# A helical minibinder against a Priestia DUF3450 protein

The binder covers a long, mostly helical surface of the DUF3450 domain-containing protein from Priestia. Hydrophobic side chains run along this face, with charged and polar residues between and beside them. The binder, 86 residues long, lays two helices against it. All structures and binding effects here are computed, so experiments could tell a different story.

Target sequence: MKENNIKNLEYEIIKKHEKLFVKKLDLESEANRLMLEINLLDAQHTLHKVNQLNRQIDDIISEMDYLKQALEAISKIYQSIPNFTTAVDFKRNLTEFS

Starting binder, the first lead: MEELEEELERIREELEAEMEEYARRVEDEEEAYEEYEERFAEDDPDDGEERREFLARFEDLFDTRREVWDRMKGLLQRYMRLAEEA

A model of the two together, with the target as the first chain:
């Protein structure tokens, strides 16, 4: 796999991970709103709604974790290409300095 | 009767404390989201690792809030069960 193809794949995985994260944030925000408005008179109804949202959130978390595993696999490919690995290490060091 | 009412009052007090903690955790999440939007408003492929590190911070915040949620859920379920038995 050529270096540009690996960078494009990495970018698409990061983009998908970010899209899932935004979707998760929307669900987390809705769940948070429901919990902040909870009262004892209808607590069971509210808990049911939040449990349904948390199940959707858990599904998204599982998919995001799979994408993180894919990025780790790509990192190992970078490590097997010494010149490419050196460029990645240099960029990483610059980011950590910031 | 008195002991049941005392237990229900203890659960209410714990719920109030946990709801205050929940609200604080939600504020932390909202602050982090505002920082995220400001820092990453532009879609820059060179920001990938920094974005991932920032998202990991969200995971920690969500985990902490979910712990409060689990405690609140348990307290609410226990409260509702005891109130029905009264």
């Amino acid at each position: 796999m050529k270096e540009n193809n690996i960078k494009n794949l990495e970018y698409e995985i990061i983009k998908k991970h970010e899209k899932l994260f935004v979707k998760k944030l929307d669900l987390e925000s809705e769940a948070n709103r429901l919990m902040l408005e909870i009262n004892l008179l209808d607590a069971q109804h509210t808990l049911h709604k939040v449990n349904q949202l948390n199940r959707q959130i858990d599904d998204i978390i599982s998919e995001m974790d799979y994408l993180k595993q894919a990025l780790e696999a790509i990192s190992k490919i970078y490590q097997s290409i010494p010149n490419f690995t050196t460029a990645v290490d240099f960029k990483r060091n610059l980011t950590e300095f910031s | 009767m008195e002991e049941l009412e005392e237990e229900l009052e203890r659960i209410r007090e714990e719920l109030e404390a946990e709801m205050e903690e929940y609200a604080r955790r939600v504020e932390d999440e909202e602050e982090a989201y505002e920082e995220y939007e400001e820092r990453f408003a532009e879609d820059d492929p060179d920001d990938g690792e920094e974005r991932r590190e920032f998202l990991a911070r969200f995971e920690d915040l969500f985990d902490t809030r979910r712990e409060v949620w689990d405690r609140m859920k348990g307290l609410l379920q226990r409260y509702m069960r005891l109130a029905e038995e009264a």

Trial 1. With L55G, in the binder's second helix, predicted affinity falls. The leucine rests against target F21, whereas the glycine variant cannot be placed reliably. Losing that hydrophobic contact is a plausible cause, as is glycine's tendency to loosen a helix.

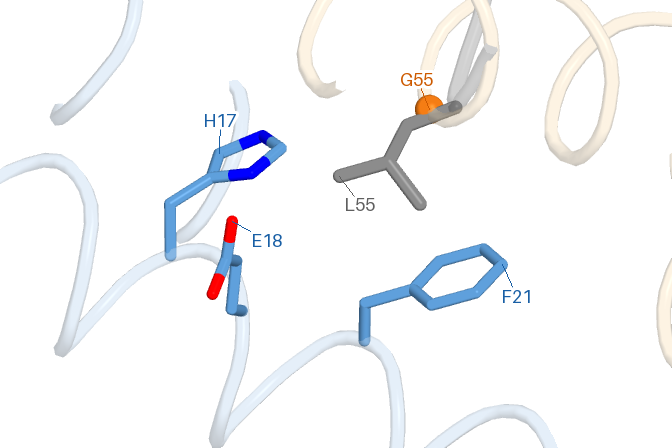
L55G overlaid on the earlier pose near target H17, E18 and F21, with the old side chain gray, the new residue orange and target residues blue. Here and below, any dashes link polar atoms that lie close in one sampled model; the text follows the consensus of the predictions, so the two can differ.

Trial 2. M19K, in the first helix, makes predicted affinity rise sharply and becomes the current lead. Methionine only grazes target M35 and I38. Lysine lies against target L36 and hydrogen-bonds to the backbone of L36 and I38 as the binder shifts. A target helix gives way to a loop here, probably leaving carbonyls free to receive an ammonium group.

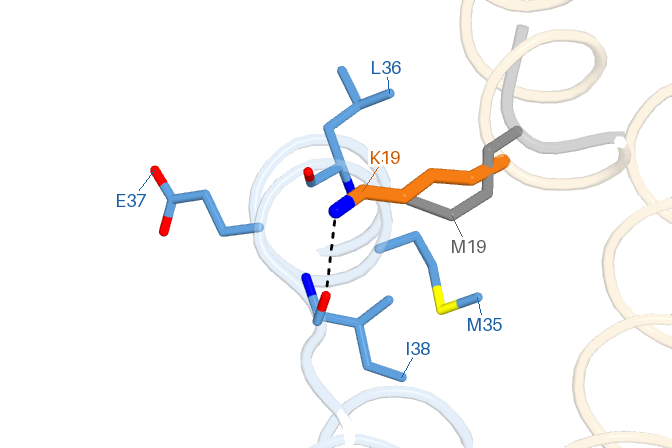
M19K beside target M35, L36, E37 and I38.

Trial 3. Together, Y33K, Y36K and R66Y are expected to reduce affinity greatly. The new first-helix lysines form salt bridges, K33 with target D26 and K36 with target E18. However, binder position 33 gives up packing against target F21 and L25, and position 66 loses its salt bridge to target D58. The new charge pairs apparently cannot cover those losses.

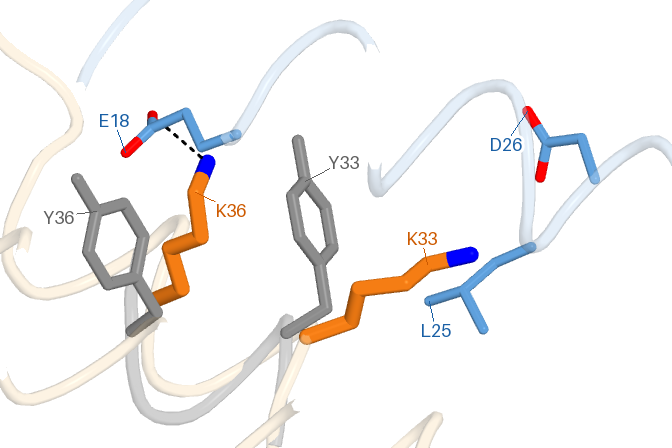
Y33K and Y36K near target E18, L25 and D26, with the old binder overlaid on the new pose.

Trial 4. Pairing Y33F with R65Y makes predicted affinity fall steeply. Phenylalanine keeps the contacts with target F21 and L25 and adds V22. Tyrosine at 65 leans on target E28 but lacks arginine's salt bridge to it and hydrogen bond to target N32. That polar loss is the likelier cause, though the swaps are not separated.

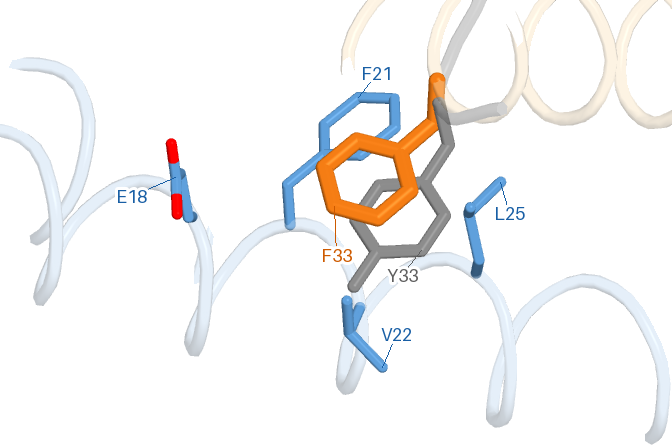
Y33F among target E18, F21, V22 and L25, with the old binder overlaid on the new pose.

Trial 5. P45N and L55F are expected to reduce affinity. Neither residue at binder loop position 45 holds a lasting contact. At 55, leucine touches target T95 in the current lead, while phenylalanine reaches target F21. The binder moves, separating its Y33 from target F21 and its F62 from target I57, which may offset the new packing.

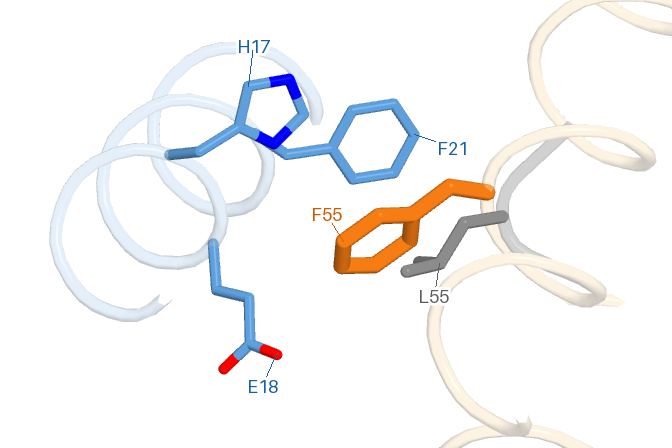
L55F near target H17, E18 and F21, with the old binder overlaid on the new pose.

Trial 6. With K19R, Y22R and F62Y, predicted affinity falls a long way. In the current lead, K19 bonds to the target backbone, Y22 engages target N32 and M35, and F62 sits against target E28, I57 and I61. The variant has no dependable placement, so contacts cannot tell us which swap does the damage.

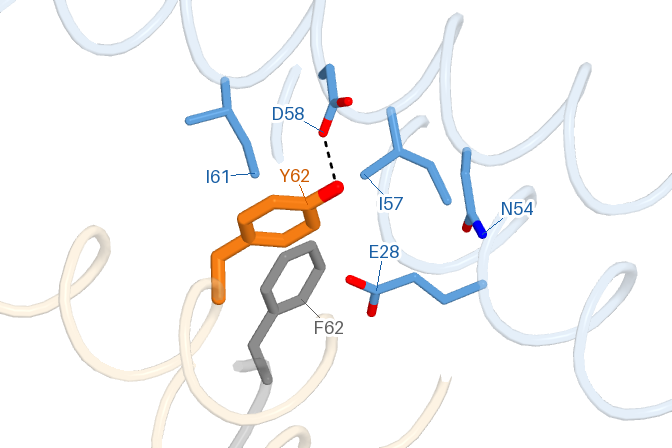
F62Y with target E28, N54, I57, D58 and I61.

Trial 7. Y22L alone is expected to reduce affinity. Leucine offers a hydrophobic surface to target M35 and L36, but loses tyrosine's packing and hydrogen bond with target N32. The pose changes too, pulling binder F62 off target I57 and I61. This first-helix position seems to benefit from combining a ring with a polar tip.

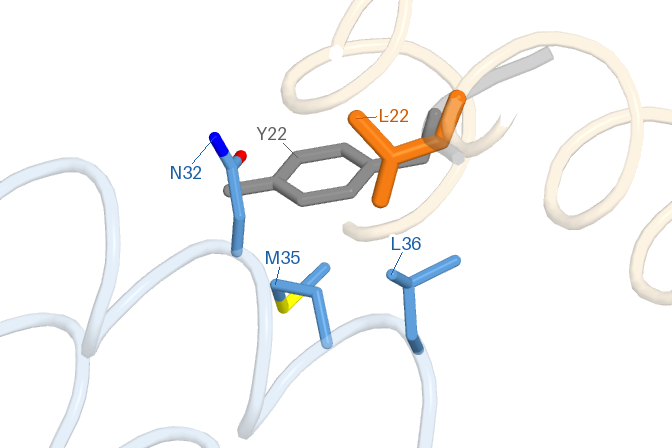
Y22L beside target N32, M35 and L36, with the old binder overlaid on the new pose.

Trial 8. V26A and F40A trim the first helix, and predicted affinity falls sharply. Binder V26 touches target N32 in the current lead, while F40 has no consistent target partner. The variant's pose is uncertain. Lost support within the binder could contribute, but the contacts do not establish that.

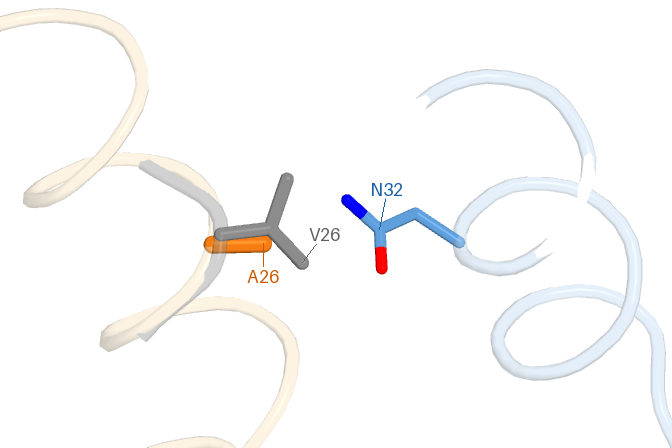
V26A near target N32, with the variant overlaid on the earlier pose.

Trial 9. Combining P45N with W69F is expected to enhance affinity, and both join M19K in the current lead. Position 45 still has no stable contact. Phenylalanine at 69 keeps tryptophan's hydrophobic partners, target M35, L47 and V50, and drops the polar N51. Elsewhere, binder L76 reaches target A43 and the backbone of binder D43 bonds to target R92. The smaller ring may fit the patch better, although a loop effect cannot be excluded.

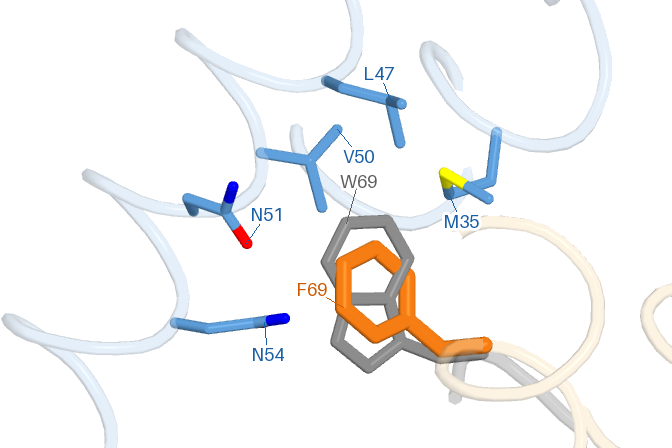
W69F among target M35, L47, V50, N51 and N54.

Trial 10. K19M restores the original methionine, and predicted affinity falls. Methionine touches target L36 but cannot donate lysine's hydrogen bond to the backbone of target I38. Binder F62 also leaves target I57 and I61 as the pose changes. The reversal agrees with trial 2, and lysine stays.

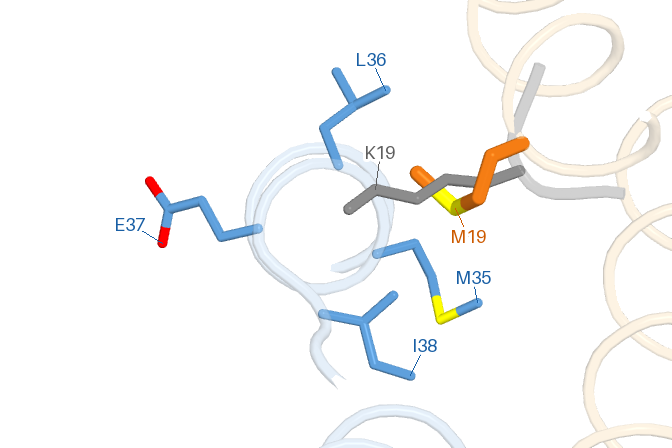
K19M beside target M35, L36, E37 and I38.

Trial 11. D46L and Y79W leave predicted affinity about level, and neither is kept. The loop leucine only brushes target E18, where aspartate has no regular contact. Tryptophan at 79 meets target L40 just as tyrosine does, so the extra hydrophobic surface seems to find little new to cover.

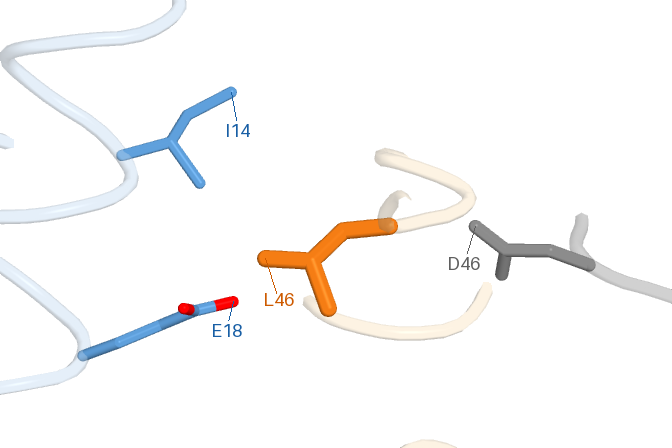
D46L near target I14 and E18, with the old binder overlaid on the new pose.

Trial 12. A23I with L76V is expected to reduce affinity substantially. Isoleucine turns a glancing contact with target L36 into real packing. Valine at 76 keeps target A43 and L47 but no longer reaches I38. Shorter reach, crowding at 23 or the cost of putting beta-branched residues in helices could each contribute; the modest contact changes hardly explain so large an effect.

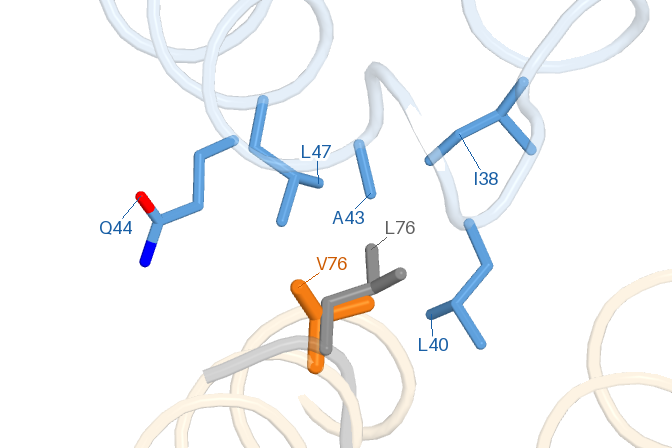
L76V among target I38, L40, A43, Q44 and L47.

Trial 13. After E29V, L55F and F62D, predicted affinity is essentially unchanged, and the current lead stands. Position 29 has no persistent partner either way. Binder F55 gains packing against target H17 and F21. Aspartate at 62 trades target I57 and I61 for a salt bridge to K24, while approaching the like charge of target E28. Gains and losses may cancel.

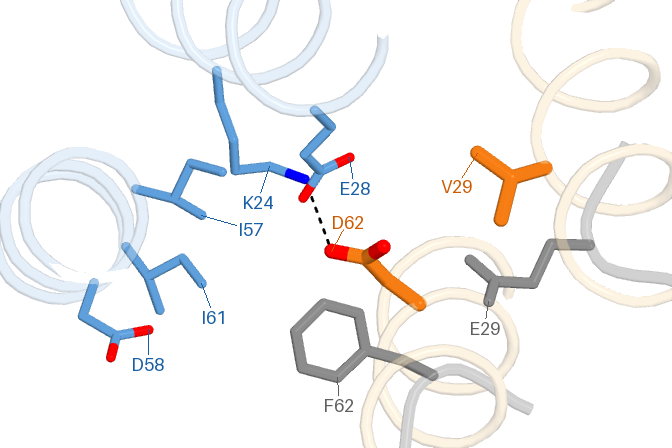
F62D and E29V with target K24, E28, I57, D58 and I61.

Trial 14. M72I makes no appreciable difference to predicted affinity and is not retained. Both side chains rest on target M35, suggesting that either hydrophobic shape serves at this second-helix position. New contacts elsewhere with target N93 and F97, alongside a lost bond to R92, bring no evident net benefit.

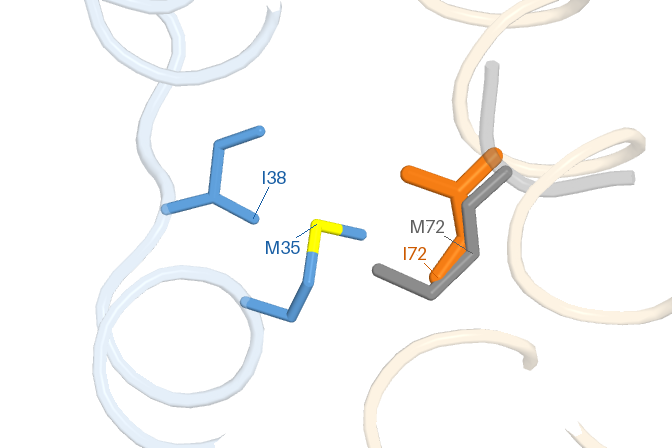
M72I beside target M35 and I38.

Trial 15. With L55F, E59Q and R65K, all in the second helix, predicted affinity rises, and the three enter the current lead. F55 settles against target H17 and F21, and in the shifted pose binder Y36 and F58 also meet F21. Q59 just skims target I61, while K65 preserves arginine's salt bridge to target E28 and hydrogen bond to N32. The aromatic cluster is an attractive explanation, but L55F brings no net gain in its earlier combinations and cannot take sole credit.

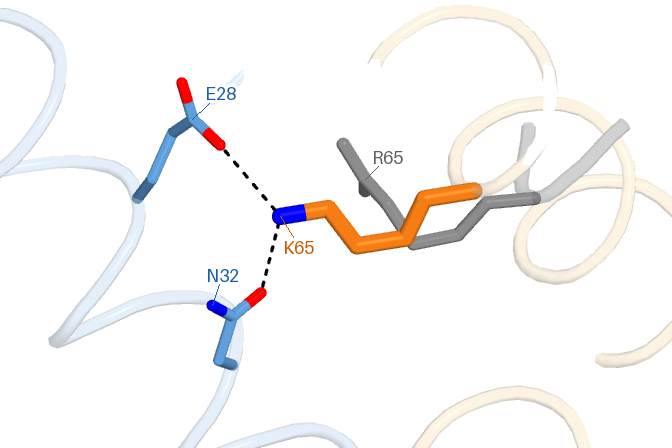
R65K with target E28 and N32.

Trial 16. Y22Q, F55Y and F58L are expected to reduce affinity severely. Glutamine at 22 scarcely reaches target N32, losing tyrosine's hydrogen bond and packing. Y55 hydrogen-bonds to target H17 but leaves F21, and L58 keeps target F21 but loses L25. Thinning the aromatic cover at two separate patches probably accounts for the result.

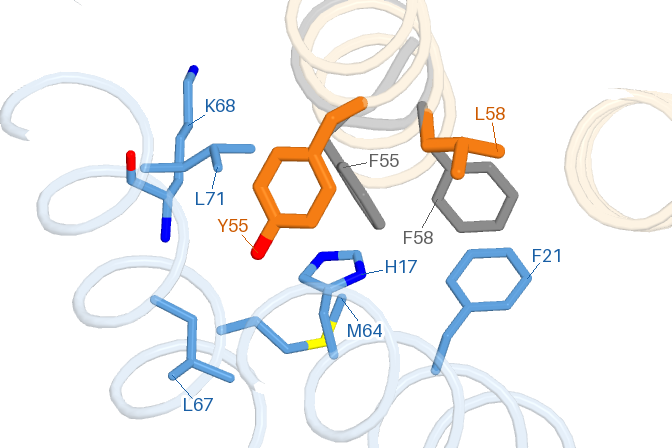
F55Y and F58L with target H17, F21, M64, L67, K68 and L71, the old binder overlaid on the new pose.

Trial 17. E29V, F55V and F69L produce a large fall in predicted affinity. V29 removes a negative charge close to target E28. But V55 leaves target H17 and F21 for E96 and F97, and L69 holds target M35 without L47 or V50. Lost packing seems to outweigh any electrostatic relief.

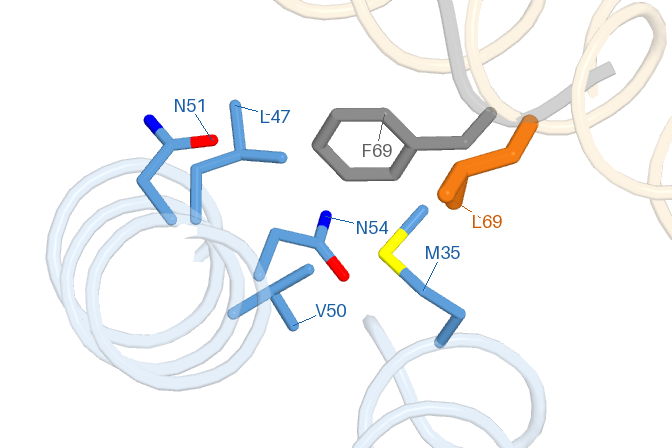
F69L among target M35, L47, V50, N51 and N54.

The best design overall comes from trial 15 and carries M19K, P45N, L55F, E59Q, R65K and W69F. Its interface is modelled with confidence, and its predicted affinity is far above that of the start.

Final binder: MEELEEELERIREELEAEKEEYARRVEDEEEAYEEYEERFAEDDNDDGEERREFFARFQDLFDTKREVFDRMKGLLQRYMRLAEEA

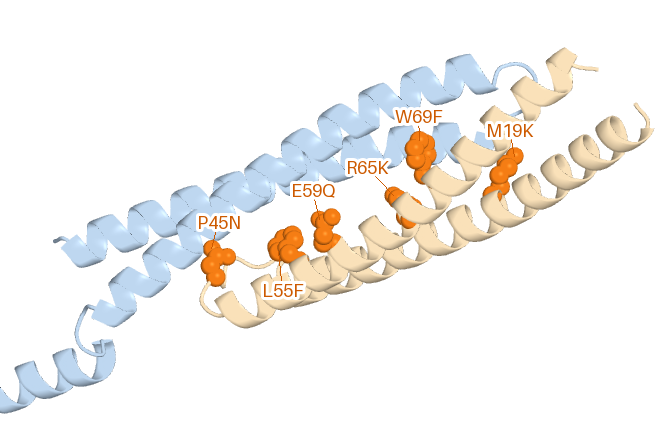
The final complex, with the target pale blue, the binder pale orange and side chains that differ from the start as orange spheres.

Against this target, the predictions favor hydrophobic packing held in register by a few polar anchors. The clearest evidence, from single swaps, supports lysine at binder position 19, bonding to the backbone of target I38, and tyrosine at 22, bonding to target N32 while covering M35. Combined swaps suggest keeping lysine or arginine at 65 opposite target E28, and arginine at 66 opposite target D58.

For packing, the favored design gathers binder aromatics at 33, 36, 54, 55 and 58 around target F21. It sets phenylalanine at 62 against target I57 and I61, phenylalanine at 69 against target M35, L47 and V50, and leucine at 76 against target I38 and L47. Binder positions 72 and 79 appear to tolerate similar hydrophobic residues. The predictions argue against glycine at 55, against giving up the hydrogen bonds at 19 and 22 and, more tentatively, against small aliphatic replacements for binder F69 or L76, or exchanging the packing at 33 for a salt bridge.